# Designing a minibinder for flagellar FliJ

The target is the flagellar FliJ protein from Bacillota.

Target sequence: MRKFRFPLEKVLTVRELRKLIAEEKLAAFLGEMYRIQKDLDDAMETAAGNREYLRRHLSGHLDLTKVQDALVFRAAIDRDITQVQDALARKTAEVRQAQQEVVARNQEMKALQRLKEKQLAGYRAMYWWEHSKQMDELGTMRFIRDEIRR

Starting binder, the first baseline: SDDDDERNPKNPAGSRRLRRRLRRMANSFVAGLRRLAALRAAGRTREAARLERELQRMAIAIIMDIL

Folding the sequences together gives this model.
């Protein structure tokens, strides 16, 4: 009996590779997204420091020059935050698209894996059927031979 | 509250509204300081004093919005 051979083995290999490539792309985009998130966290921390500085200078008659300096600095921080938030939104969309690609490549691969498993199960059932048939034939020949000697 | 929503960095729309409002207020304050300097340079002391008090109130309002 011939060995099991899956006719679409090379196609399955290609689908496995496409899944791996999609997974690497997702990992890269996630890394980029996490870096942008850290930039946002850093900018928020700077804004919090500016807020605390203003809190300390709230009592009594305000030094208007110091308030001006703090507000100008705050405007620069706010511009940076806006830019980082925009970049984060764009990268988040890229991550979602990459996630969808991983799901699709995985589904394509799994469909073919299930087909291979079904064919292997059929091959194994046929192998045991042929084995059982050979044993029955040997038993029948022995029985006939024994009858002939009596 | 609305203010808490606008200060939340995970609420981008509210955060943008707060930043735009603060920018407008800061620009008005800076323009006021330039006008104050001009009044002092021109020797218009009473007008300068009135403007300075207005800028003090404006600064407090801006800081309270930030806090």
């Amino acid at each position: 009996m011939r060995k099991f051979r899956f006719p679409l083995e090379k196609v399955l290999t290609v689908r496995e590779l496409r899944k791996l490539i999609a997974e690497e792309k997702l990992a890269a985009f996630l890394g980029e997204m996490y870096r942008i998130q850290k930039d946002l966290d850093d900018a928020m921390e700077t804004a919090a420091g500016n807020r605390e500085y203003l809190r300390r200078h709230l009592s009594g008659h305000l030094d208007l020059t110091k308030v001006q300096d703090a507000l100008v600095f705050r405007a620069a921080i706010d511009r940076d935050i806006t830019q980082v938030q925009d970049a984060l939104a764009r990268k988040t969309a890229e991550v979602r698209q990459a996630q969808q690609e991983v799901v699709a490549r995985n589904q394509e691969m799994k469909a073919l894996q299930r087909l291979k498993e079904k064919q292997l199960a059929g091959y194994r059932a046929m192998y045991w059927w042929e084995h059982s048939k050979q044993m029955d034939e040997l038993g029948t020949m022995r029985f006939i031979r024994d009858e002939i000697r009596r | 509250s609305d203010d808490d929503d606008e200060r939340n960095p995970k609420n981008p729309a509210g955060s943008r509204r707060l930043r735009r409002r603060l920018r407008r207020m800061a620009n008005s304050f800076v323009a006021g300081l330039r006008r104050l300097a001009a009044l002092r340079a021109a020797g218009r002391t009473r007008e300068a004093a009135r403007l300075e008090r207005e800028l003090q109130r404006m600064a407090i309002a801006i800081i309270m919005d930030i806090l």

All structures and binding effects described here are computed predictions, not measurements.

## Mutant 1

What does changing the binder's Phe29 to Leu do to binding? It is predicted to impair it. In the binder's first helix, Phe29 rests against target Leu64, Val67, Gln68 and Leu71. Leucine reaches only Gln68, suggesting that this largely hydrophobic patch needs the broader ring.

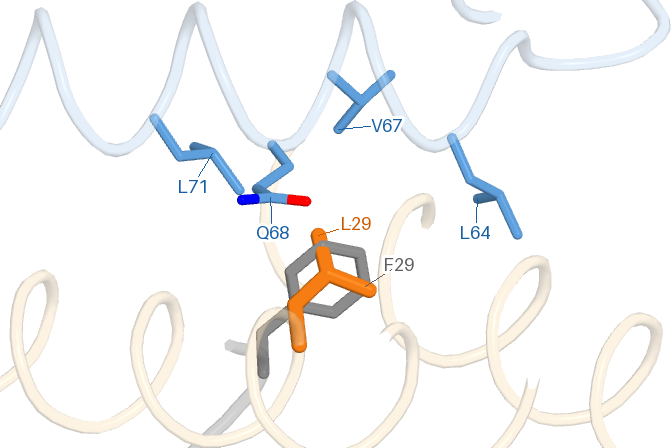
Phe29 to Leu, with the old side chain gray, the new one orange, and target Leu64, Val67, Gln68 and Leu71 blue. Here and below, any dashes link polar atoms that lie close in one sampled model; the text goes by what most predictions agree on, which may be fewer bonds.

## Mutant 2

How does Arg23 to Val change affinity? The prediction is roughly unchanged, so the baseline stays. This first-helix arginine has no lasting target contact, and valine only grazes target Ala75, so little seems to be at stake.

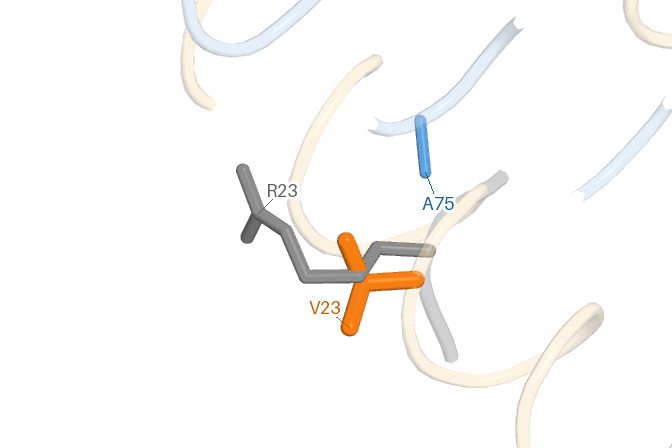
Arg23 to Val beside target Ala75.

## Mutant 3

What do Ser15 to Asn, Val30 to Tyr and Ile63 to Trp together do to affinity? They reduce predicted affinity sharply, leaving no reliable placement. Ser15 and Val30 only brush the target, while second-helix Ile63 nestles against target Leu54 and Leu58. Crowding is plausible, but no single substitution can be blamed.

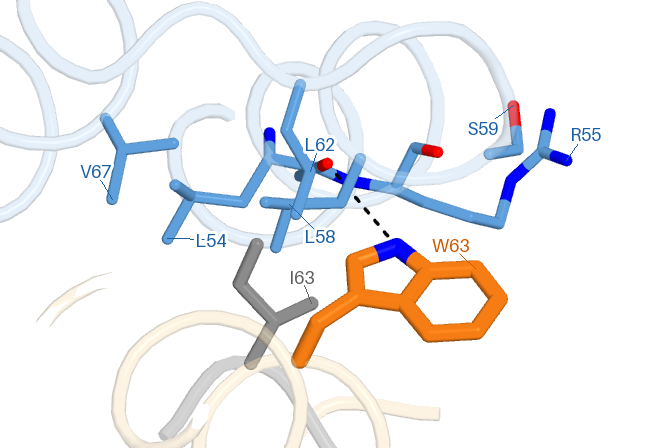
Ile63 to Trp near target Leu54, Arg55 and Leu58.

## Mutant 4

Does Leu33 to Trp strengthen binding? No, predicted binding gets much weaker. First-helix Leu33 fits against target Leu64 and Gln68. With tryptophan the binder's position becomes uncertain, perhaps because the double ring is too bulky.

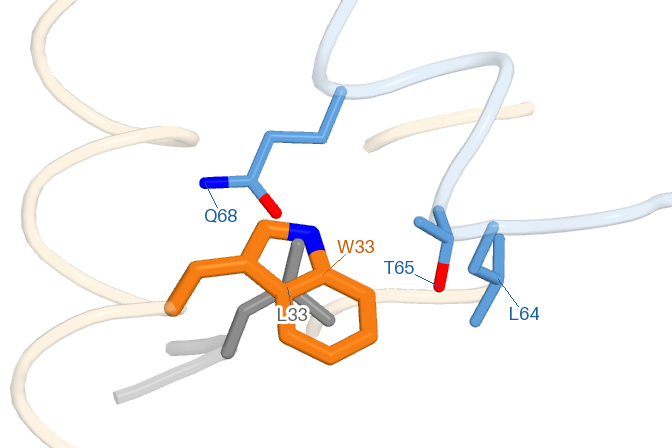
Leu33 to Trp beside target Leu64, Thr65 and Gln68.

## Mutant 5

Is binding diminished in the Phe29 to Ser mutant? Yes, modelled binding is greatly diminished, and no convincing complex emerges. Small, polar serine presumably covers even less of the patch around target Val67 and Leu71 than leucine does.

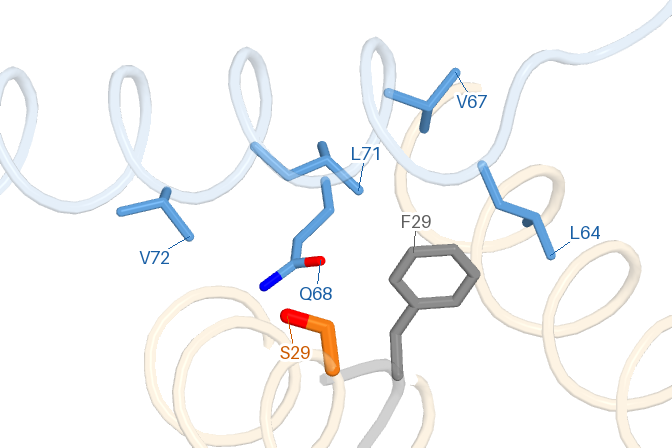
Phe29 to Ser facing target Leu64, Val67, Gln68 and Leu71.

## Mutant 6

What effect does Arg19 to Phe have on binding? Predicted binding stays about level, and the substitution is not kept. First-helix Arg19 lies against target Asp78 and Thr82 and hydrogen-bonds to Thr82 and Gln85. Phenylalanine leans on Asp78 and Arg79, while binder Ser15 picks up a bond to Gln85, possibly offsetting the losses.

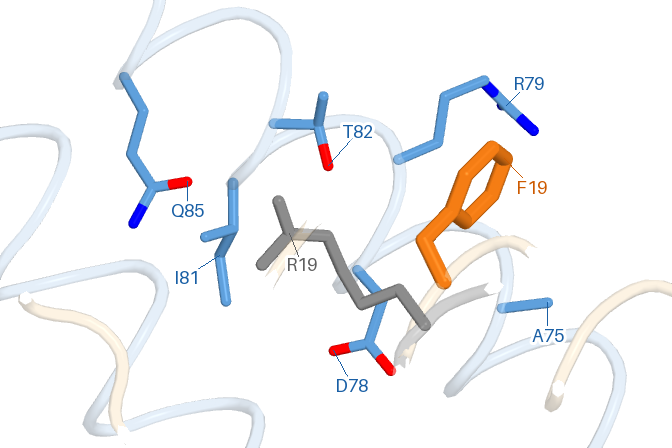
Arg19 to Phe among target Asp78, Arg79, Thr82 and Gln85.

## Mutant 7

How do Pro12 to Ala, Phe29 to Leu and Gln56 to Arg change affinity? They are expected to lower it, and the new contacts are uncertain. Pro12 only skims target Gln85, whereas second-helix Gln56 meets target His61, Leu62 and Leu64. Phe29 to Leu hurts on its own, so the other substitutions' roles remain unclear.

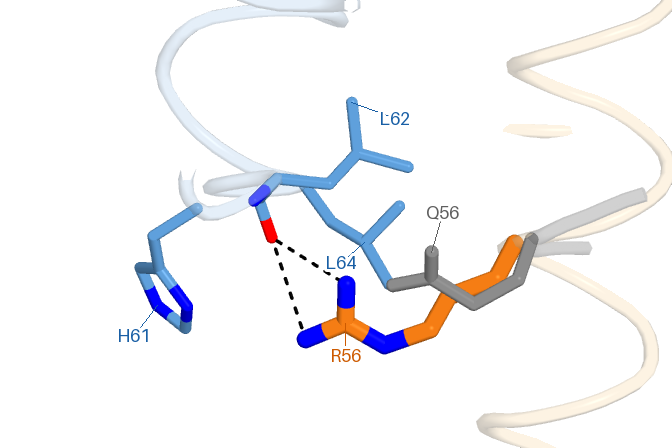
Gln56 to Arg beside target His61, Leu62 and Leu64.

## Mutant 8

Put simply, what does Leu67 to Asp do to affinity? It reduces computed affinity severely. The binder's last residue lies against target Arg51 and Arg55. Aspartate might seem a natural partner, yet it yields no dependable arrangement, suggesting that nonpolar contact with the arginines' long stems matters more than charge.

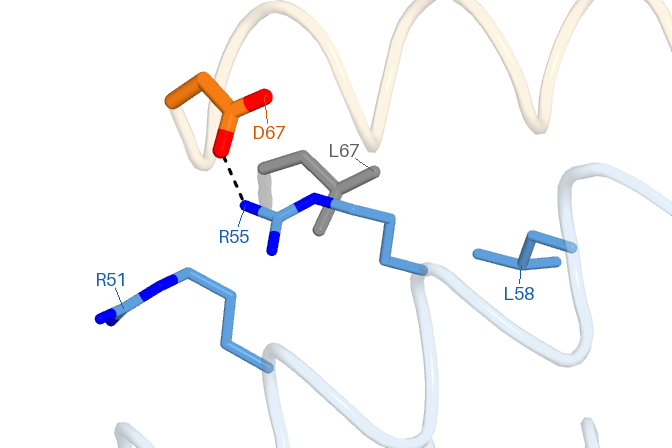
Leu67 to Asp near target Arg51, Arg55 and Leu58.

## Mutant 9

Does Gln56 to Met strengthen binding? No, modelled binding weakens, and the docking becomes doubtful. Glutamine hydrogen-bonds to the backbone of Leu62 in a target loop. Methionine is similar in size but cannot supply that bond, which may explain the loss.

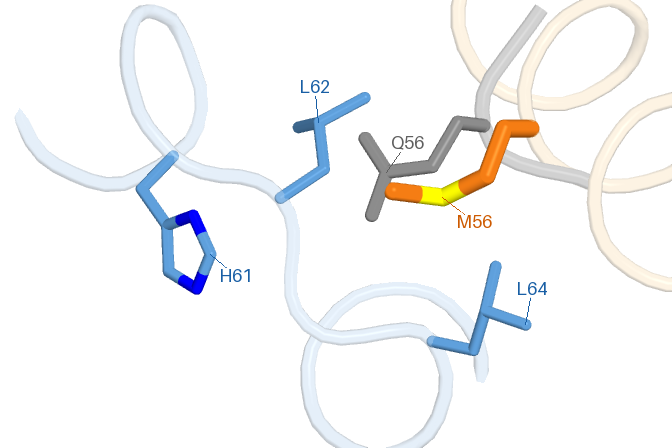
Gln56 to Met beside target His61, Leu62 and Leu64.

## Mutant 10

Is binding diminished with Arg19 to His, Leu22 to Val and Arg23 to Val? No, it is predicted to be enhanced, and this mutant becomes the baseline.

His19 trades arginine's hydrogen bonds for bonds to the backbone of target Ala75 and Arg79, and rests on Asp78 and Arg79. Val22 settles against target Arg74 and Ala75, where leucine only grazed Arg74. Val23 hardly reaches the target and changes little alone, so the other two look more influential, though neither is isolated.

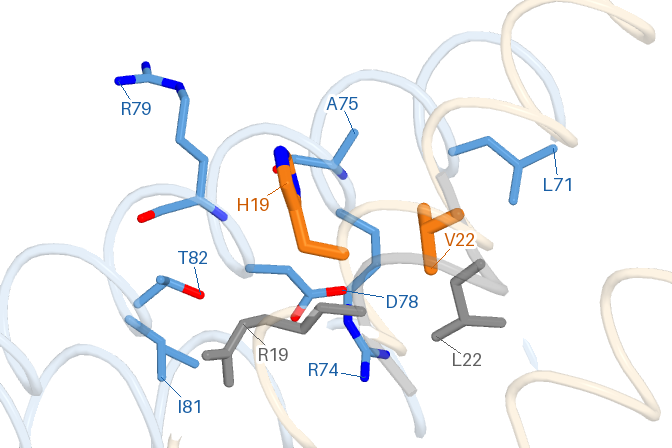
Arg19 to His and Leu22 to Val along target Arg74, Ala75, Asp78 and Arg79.

## Mutant 11

What does Leu18 to His do to binding? It impairs predicted binding relative to the new baseline. First-helix Leu18 presses against target Asp78, whereas histidine merely brushes Arg74. Binder His19 also loses its bond to target Arg79, so the disturbance seems to spread.

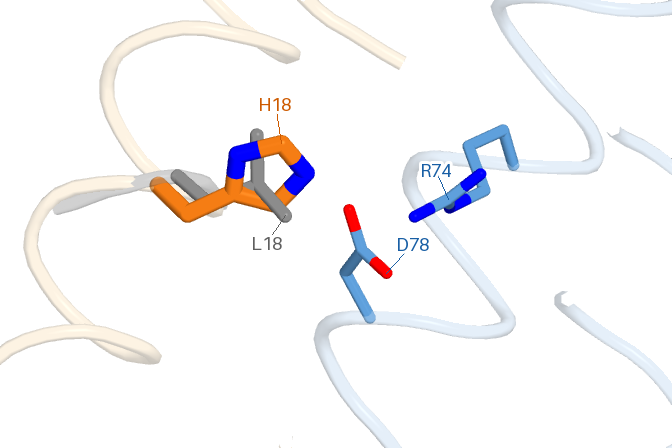
Leu18 to His near target Arg74 and Asp78.

## Mutant 12

How does Leu55 to Trp change affinity? It is expected to lower it substantially. Second-helix Leu55 makes a hydrophobic contact with target Leu64. The mutant cannot be placed reliably, perhaps because tryptophan overfills the space.

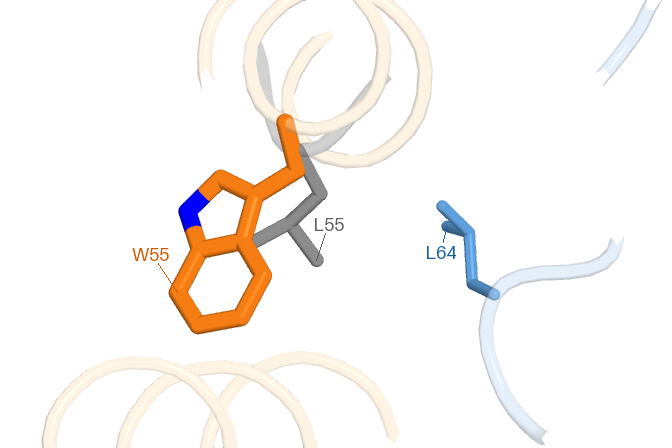
Leu55 to Trp, overlaid on the baseline's pose, beside target Leu64.

## Mutant 13

It may be a basic question, but what does Ser15 to Thr do to affinity? It reduces predicted affinity. Both side chains hydrogen-bond to target Gln85, and threonine adds packing there. However, binder Pro12, Leu18 and His19 each lose contacts, as though the extra methyl nudges the first helix.

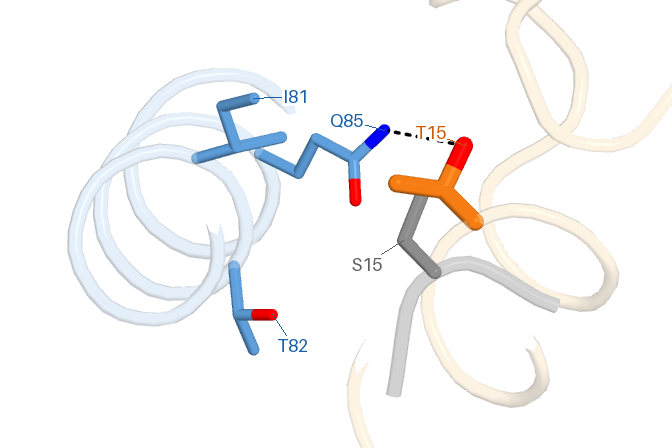
Ser15 to Thr near target Ile81, Thr82 and Gln85.

## Mutant 14

Do Ala26 to Trp, Gln56 to Glu and Ile63 to Lys strengthen binding? No, computed binding gets far weaker, with no trustworthy complex. Bulk arrives where Ala26 meets target Leu71, and charges replace the neutral partners of target Leu62, Leu54 and Leu58. Any of these could be responsible.

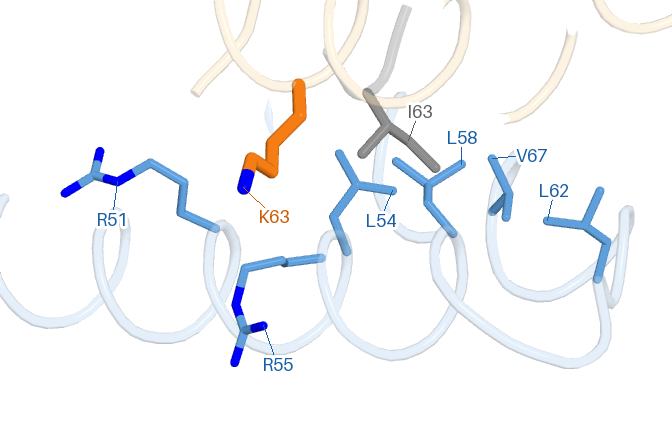
Ile63 to Lys among target Leu54, Arg55 and Leu58.

## Mutant 15

Is binding diminished in the Val30 to Gly mutant? No, modelled binding is enhanced, and glycine joins the baseline. Valine's side chain lies against target Gln68. Without it, Gln68 hydrogen-bonds to the binder's backbone at Gly30 and Ala26. Glycine usually destabilizes helices, but here access to the backbone appears to outweigh that cost.

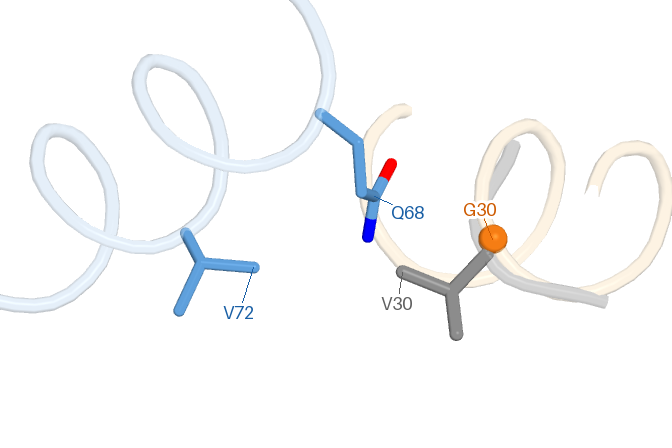
Val30 to Gly beside target Gln68 and Val72.

## Mutant 16

What effect does Val22 to Lys have on binding? It is predicted to impair it. Lysine gives up valine's fit against target Arg74 and Ala75 and forms a salt bridge with Asp78. Repulsion from nearby Arg74, plus binder Leu18 losing its hold on Asp78, may outweigh the bridge.

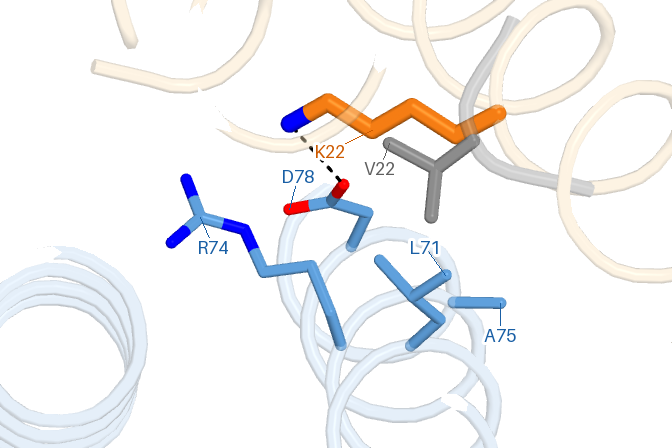
Val22 to Lys near target Arg74, Ala75 and Asp78.

## Mutant 17

How does Leu33 to Tyr change affinity? It is expected to lower it. Tyrosine keeps leucine's contacts and adds a hydrogen bond to target Thr65, but binder Ala26 loses its bond to target Gln68. As with tryptophan, a large ring may disturb the fit.

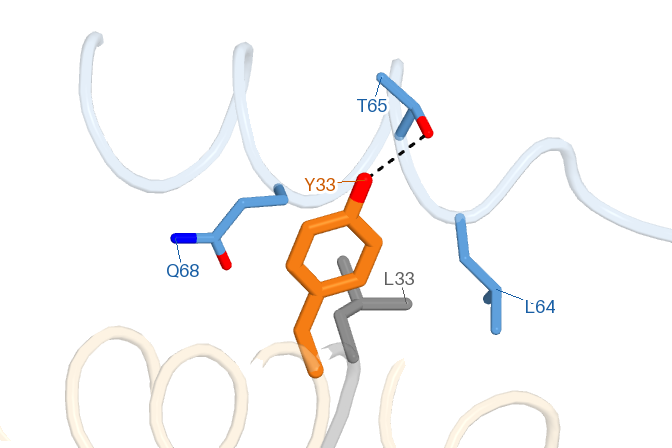
Leu33 to Tyr beside target Leu64, Thr65 and Gln68.

## Mutant 18

In plain terms, what does Val22 to Ile do to affinity? It leaves predicted affinity about the same, so valine stays. Both branched side chains sit against target Arg74 and Ala75, and the extra carbon apparently adds little.

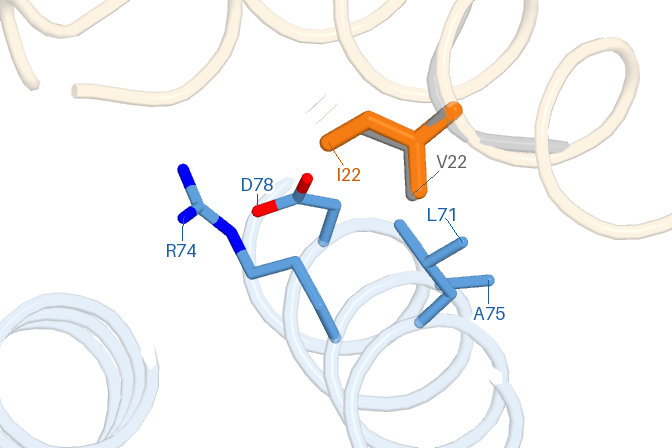
Val22 to Ile beside target Arg74 and Ala75.

## Mutant 19

Does Ile66 to Leu strengthen binding? Yes, predicted binding strengthens, and leucine is kept. At the end of the second helix, either residue only skims target Arg51, Leu54, Leu71 and Arg74. Elsewhere, binder His19 and Gln56 lose hydrogen bonds to the target's backbone, so the contacts do not explain the gain.

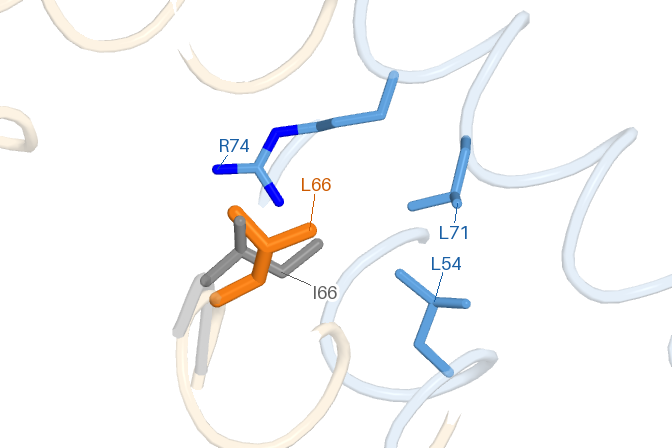
Ile66 to Leu near target Leu54, Leu71 and Arg74.

## What the target wants

Mutant 19 ranks best overall, with predicted binding far better than the start. It carries Arg19 to His, Leu22 to Val, Arg23 to Val, Val30 to Gly and Ile66 to Leu.

Final sequence: SDDDDERNPKNPAGSRRLHRRVVRMANSFGAGLRRLAALRAAGRTREAARLERELQRMAIAIIMDLL

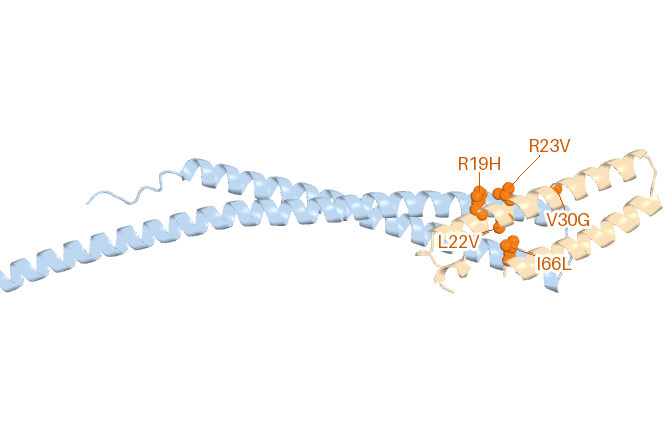
The final complex, with the target pale blue, the binder pale orange, and side chains that differ from the start as orange spheres.

The predictions favor a closely fitted hydrophobic face. Binder Phe29 covers the patch from target Leu64 to Leu71, supported by Ala26, Leu33 and Leu55. Near the binder's end, Ile63 meets target Leu54 and Leu58, and leucine is preferred at positions 66 and 67.

Around that face, they favor compact residues and well-placed polar groups: Gly30 to let target Gln68 reach the backbone, Ser15 for target Gln85, and Gln56 beside target Leu62. Along the target helix from Arg74 to Arg79, the favored binder combination is Leu18, His19 and valine or isoleucine at 22, while position 23 seems to matter little.

They disfavor shrinking binder Phe29, putting large rings at 33 or 55, and placing lysine at 22 or aspartate at 67. An added hydrogen bond or salt bridge may not pay if it costs neighboring contacts.